# Substitutions in a minibinder against a putative Se/S carrier protein-like domain

The target was the putative Se/S carrier protein-like domain-containing protein.

Target sequence: MLLLTFNHSHDAMHAETVIDRHSIKGRLIPTPERISAQCGLTLKLPEADIETIQQLMQAESIQPSGYYGVDNSGTYTTLSES

Starting binder: SNSSKYPSAEEIKEFYKKWIRDAHELAEEDGMSEAERQRNLRALRPIYRRLLREARAREAAAQ

Computed backbone of the complex, before any changes:
Amino acid sequence: MLLLTFNHSHDAMHAETVIDRHSIKGRLIPTPERISAQCGLTLKLPEADIETIQQLMQAESIQPSGYYGVDNSGTYTTLSES
Amino acid sequence: SNSSKYPSAEEIKEFYKKWIRDAHELAEEDGMSEAERQRNLRALRPIYRRLLREARAREAAAQ
Repeated sequence: MLLLTFNHSHDAMHAETVIDRHSIKGRLIPTPERISAQCGLTLKLPEADIETIQQLMQAESIQPSGYYGVDNSGTYTTLSES
Repeated sequence: SNSSKYPSAEEIKEFYKKWIRDAHELAEEDGMSEAERQRNLRALRPIYRRLLREARAREAAAQ
């Protein structure tokens, strides 16, 4: 499972539109407190790989603030941060 | 570019309807508890209200 964080909610909504246009399963959730105490939106992608998503975001000029992996035990792994 | 980067008030309302629908559908698929679903819905509402207020302000300033 892949999570994308954003500094601005408008970028999160743009990213949701992009993944939906490409038929990628995903949804916006409130940012988990373990990642940030700030109230914000996070894109949750249950089946996407980070390389595919990074290419899509770059193609759309969307710059997520962070990429996180979450395993079956709920352990968060920082994959990339801006 | 300009205002095309930011969603309109109408689009924000459609996003919020989608987020509510997704919270019901994806929670069932992900095995999300009712408590977790309700926590997410409660957190989304103030985010939505802020985004809608900001969009309305942008549209008023552009008129």

All structures and effects on binding described here were computed by a predictive model, and none was measured at the bench.

## 1. A23F + N40S + L51K

In the starting binder, the first baseline, A23 in helix 1 had no stable target contact, while N40 and L51 in helix 2 touched target P30 and S9, respectively. The combination was predicted to be strongly deleterious. No reliable binding mode emerged. Placing a charge at position 51 may have hurt, but the substitutions were not separated.

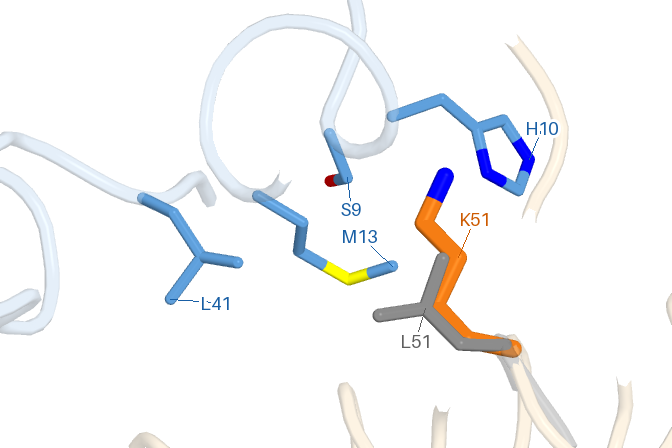
L51K overlaid on the earlier pose, with the old side chain gray, the new one orange, and target S9, H10, M13 and L41 blue. Here and below, any dashes link polar atoms that lie close in one sampled model; the text goes by what most predictions agree on, which may be fewer bonds.

## 2. F15Q + L26E + L44W

In binder helix 1, F15 lay against target M13 and L26 against target R27; in helix 2, L44 touched target P30. These substitutions were predicted to be strongly beneficial, and the design became the baseline.

Q15 kept the M13 contact and hydrogen-bonded to target E16. E26 formed salt bridges with target R27 and K44, and W44 spread across target L28, I29, P30 and L41, although binder N40 lost its contact. A broad ring on a hydrophobic patch and an acid beside basic residues both plausibly helped, in unknown shares.

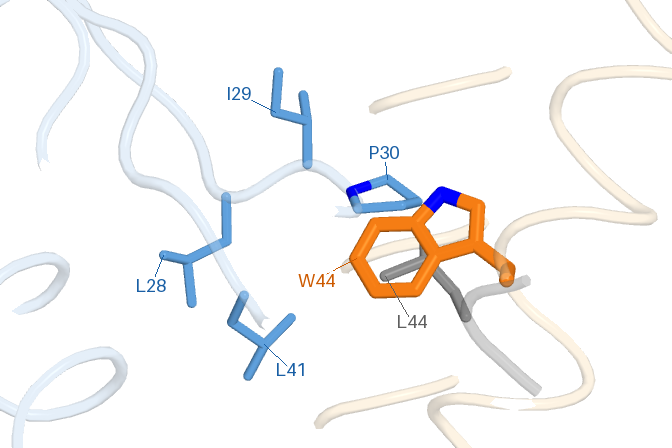
L44W with target L28, I29, P30 and L41.

## 3. Q15N + E26Y + I47N

Binder Q15 had contacted target M13 and E16, E26 had paired with target R27 and K44, and I47 in helix 2 had rested on target P30, C39 and L41. The predicted effect was strongly deleterious, and the binder could not be placed with confidence. Losing the acid and putting an amide on a nonpolar surface were both possible causes.

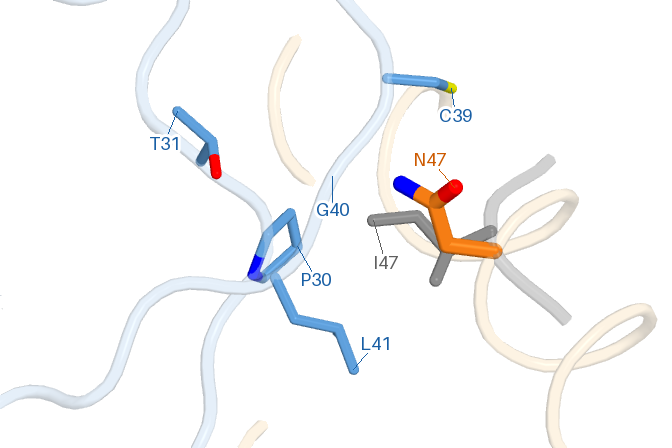
I47N with target P30, T31, C39, G40 and L41.

## 4. W19K + A43H + W44R

W19 in binder helix 1 had covered target M13, L28 and L41 and hydrogen-bonded to target E16. In helix 2, A43 had touched target P30, and W44 the patch around it. This set was predicted to be severely deleterious. It gave no trustworthy complex, probably because flexible cations could not replace the tryptophans' packing, though H43 may have contributed.

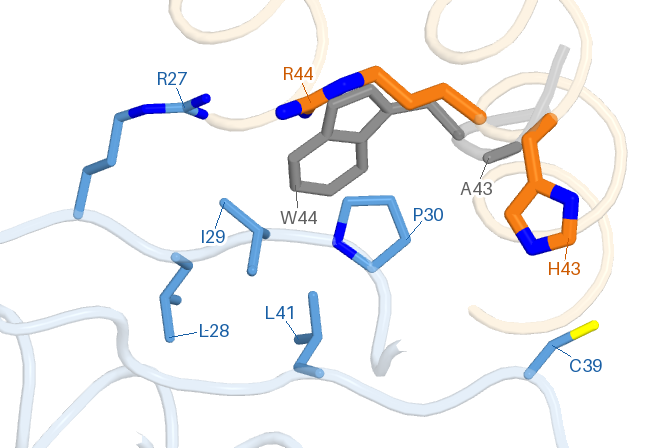
W44R + A43H overlaid on the earlier pose, with target R27, L28, I29, P30, C39 and L41.

## 5. P7M

P7, in the binder's N-terminal loop, had sat against target H10 and M13. Methionine was predicted to be deleterious, so proline stayed. M7 reached only M13, and binder Q15 lost its hydrogen bond to target E16. Proline restricts the backbone, which may have held the loop in a useful shape.

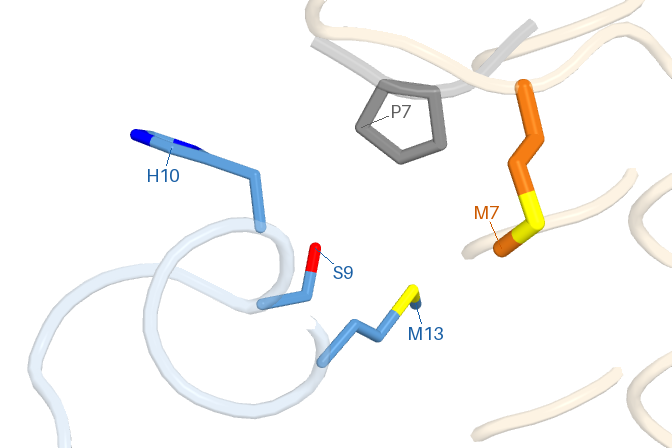
P7M with target S9, H10 and M13.

## 6. E14R

E14 in binder helix 1 had made no consistent contact with the target. Reversing its charge was predicted to be beneficial, and R14 joined the baseline. It made no consistent contact either, and the hydrogen bond from binder Q15 to target E16 disappeared, so the contacts did not explain the gain.

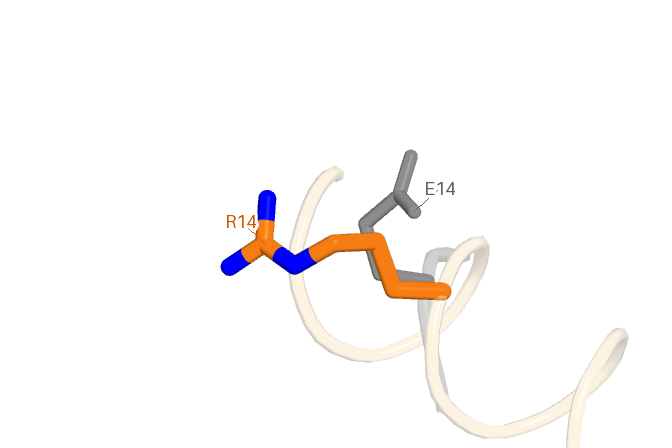
E14R, with no target residue near enough to draw.

## 7. L51Q

In this baseline, binder L51 leaned on target M13. Glutamine was predicted to be strongly deleterious, leaving no credible bound arrangement. Because it is close to leucine in size but polar, this single substitution suggested that position 51 needed a nonpolar side chain.

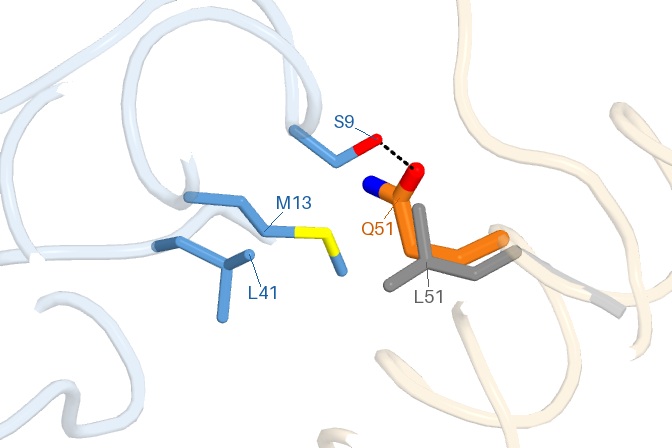
L51Q with target S9, M13 and L41.

## 8. S4D + E11F + N40L

Binder S4 in the loop, E11 in helix 1 and N40 in helix 2 all lacked lasting target contacts. Together the substitutions were predicted to be deleterious and were dropped. L40 reached target P30, but binder P46 and I47 both lost target C39. The added contact may have come at the cost of packing farther along the helix.

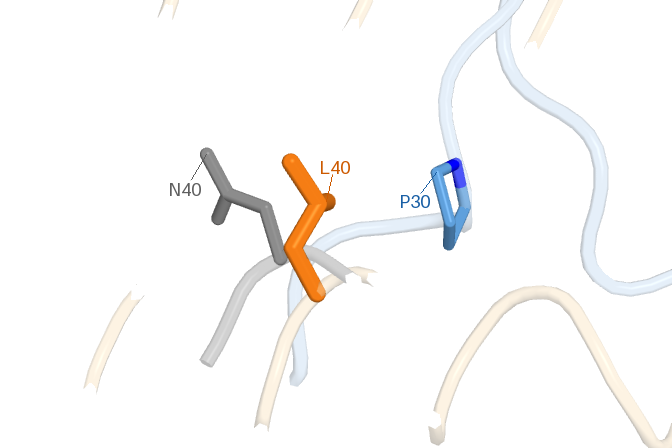
N40L with target P30.

## 9. E11F + D30E + P46A

Neither E11 nor D30 in binder helix 1 held a steady contact in the baseline, while P46 in helix 2 touched target C39. The trio was predicted to be beneficial and was carried forward.

E30 formed a salt bridge with target K44, whereas F11 only grazed target M13 and A46 target C39. Binder E25 and E29 took over from E26 as salt-bridge partners of target R27. Glutamate's longer reach may have helped, as may removing a proline from a helix, but neither was tested alone.

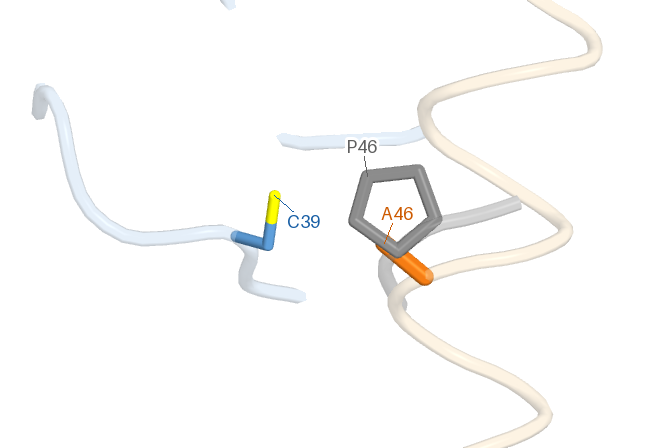
P46A with target C39.

## 10. E29M + E30A + L51F

Binder E29 and E30 had paired with target R27 and K44, respectively, and L51 had touched target M13. Replacing them was predicted to be highly deleterious. The binder's placement became uncertain, perhaps because the salt-bridging acids were gone, or because phenylalanine was too bulky at position 51.

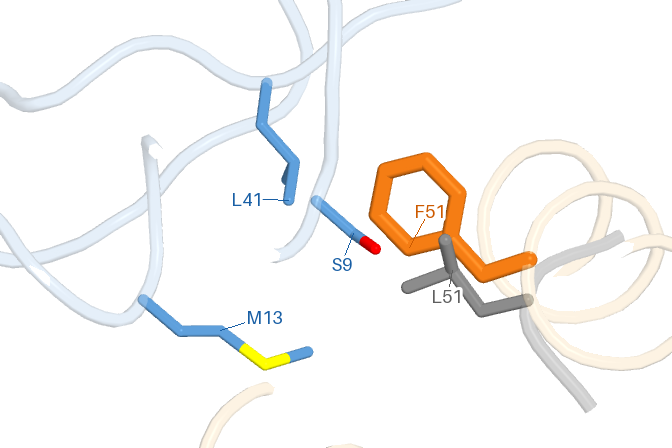
L51F with target S9, M13 and L41.

## 11. E29K + E30D + A43L

This design changed the same acidic partners of target R27 and K44, along with binder A43, which lay on target P30. A strongly deleterious effect was predicted. L43 still touched P30, but neither K29 nor D30 held a contact, and R27 paired with binder E26 instead of E25. Lysine probably suited this basic region poorly, and aspartate may have been too short here.

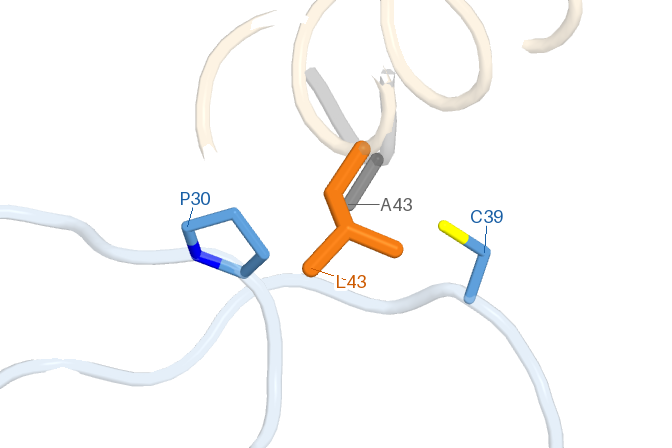
A43L with target P30 and C39.

## 12. Y6F + F11M + E30K

Y6 in the binder's loop had rested on target H10, F11 had brushed target M13, and E30 had paired with target K44. The substitutions were predicted to be strongly deleterious, with no dependable complex to inspect. Repulsion between binder K30 and target K44 was a reasonable suspect, although the other changes could not be cleared.

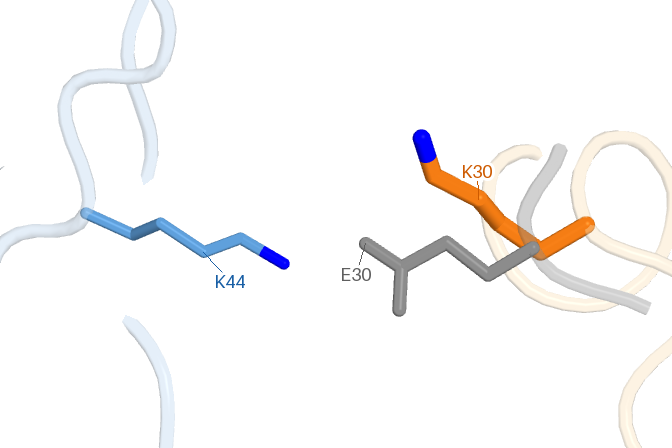
E30K with target K44.

## 13. E26R + E30D + L51E

Binder E26 had lain along target R27 and, like E30, formed a salt bridge with target K44; L51 had contacted target M13. The outcome was predicted to be severely deleterious.

R26 put a positive charge beside target R27, and D30 made no stable contact. E51 hydrogen-bonded to target S9, while binder W19 lost its hydrogen bond to target E16 and binder K5 left target H10. The new contacts apparently could not offset charge repulsion, lost salt bridges and a polar position 51.

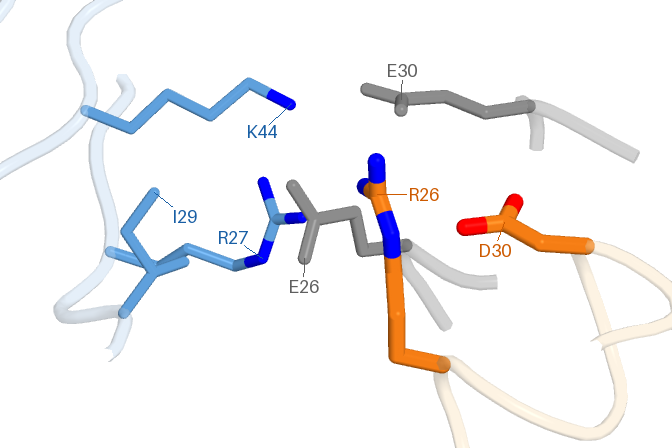
E26R + E30D with target R27, I29 and K44.

## 14. L51M

Binder L51, which touched target M13, was changed alone. Methionine was predicted to be neutral, and the baseline kept leucine. M51 contacted target S9 and M13; binder F11 and Q15 also settled against M13, while binder D22 left target R27. Set beside L51Q, this suggested that a flexible, nonpolar side chain could do leucine's job.

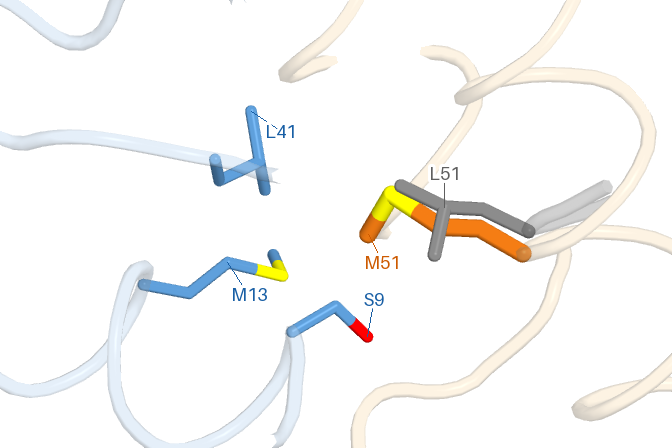
L51M with target S9, M13 and L41.

## 15. P7A + E26K + I47D

Binder P7 had touched target M13, E26 had engaged target R27 and K44, and I47 had covered target P30, C39 and L41. This combination was predicted to be strongly deleterious, and no convincing binding mode remained. Each substitution carried a plausible cost: a looser loop, a cation facing basic residues, and a carboxylate on a hydrophobic surface.

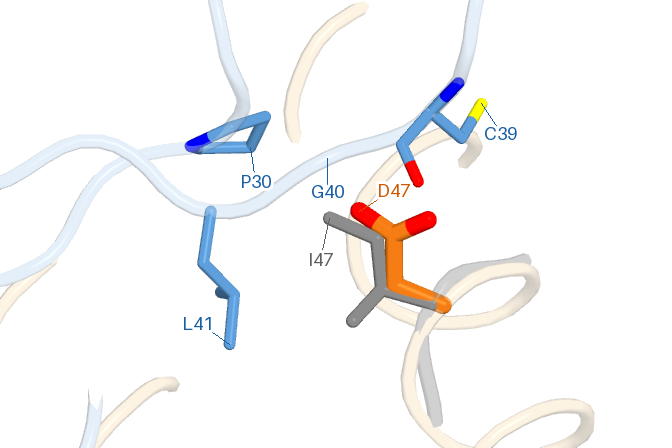
I47D overlaid on the earlier pose, with target P30, C39, G40 and L41.

## 16. A35G

A35 in binder helix 2 had no persistent target contact. The substitution was predicted to be neutral and was not kept. G35 likewise made no contact, consistent with a position outside the interface.

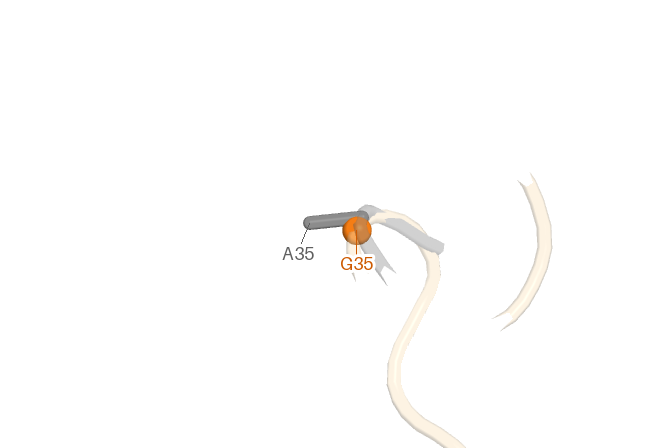
A35G, with no target residue close enough to show.

## The best design and what the target favored

Design 9 was the best overall, with predicted binding far better than the start's. It carried E11F + E14R + F15Q + L26E + D30E + L44W + P46A.

Final binder: SNSSKYPSAEFIKRQYKKWIRDAHEEAEEEGMSEAERQRNLRAWRAIYRRLLREARAREAAAQ

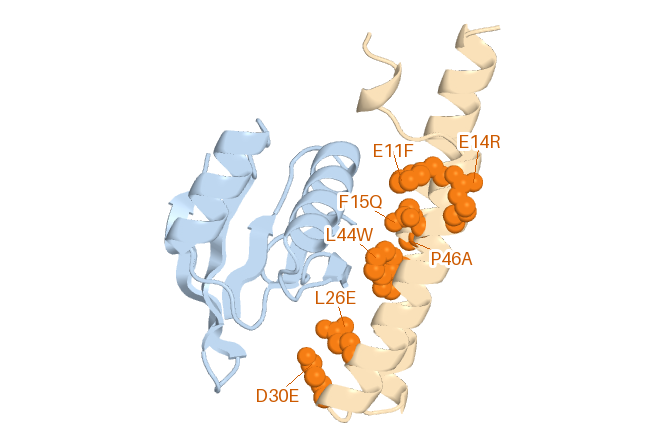
The whole final complex, with the target pale blue, the binder pale orange, and side chains that differ from the start as orange spheres.

The predictions favored a hydrophobic center: binder W19 on target M13 and L28, with a hydrogen bond to target E16; W44 across target L28, I29, P30 and L41; and I47 on target P30, C39 and L41. Binder position 51, beside target M13, accepted leucine or methionine but not glutamine. Every design with a charged or amide side chain at these positions fared much worse, though only position 51 was tested alone.

Opposite target R27 and K44, the predictions favored glutamates at binder positions 25, 26, 29 and 30. Designs that shortened, neutralized or reversed acids in this group did poorly, always with several substitutions at once. Elsewhere, binder K5 and Y6 rested on target H10, R50 hydrogen-bonded to the backbone of target C39, and proline outperformed methionine at binder position 7.

Overall, the predictions favored keeping that loop proline, covering the central patch with nonpolar side chains, and avoiding positive charge opposite target R27 and K44.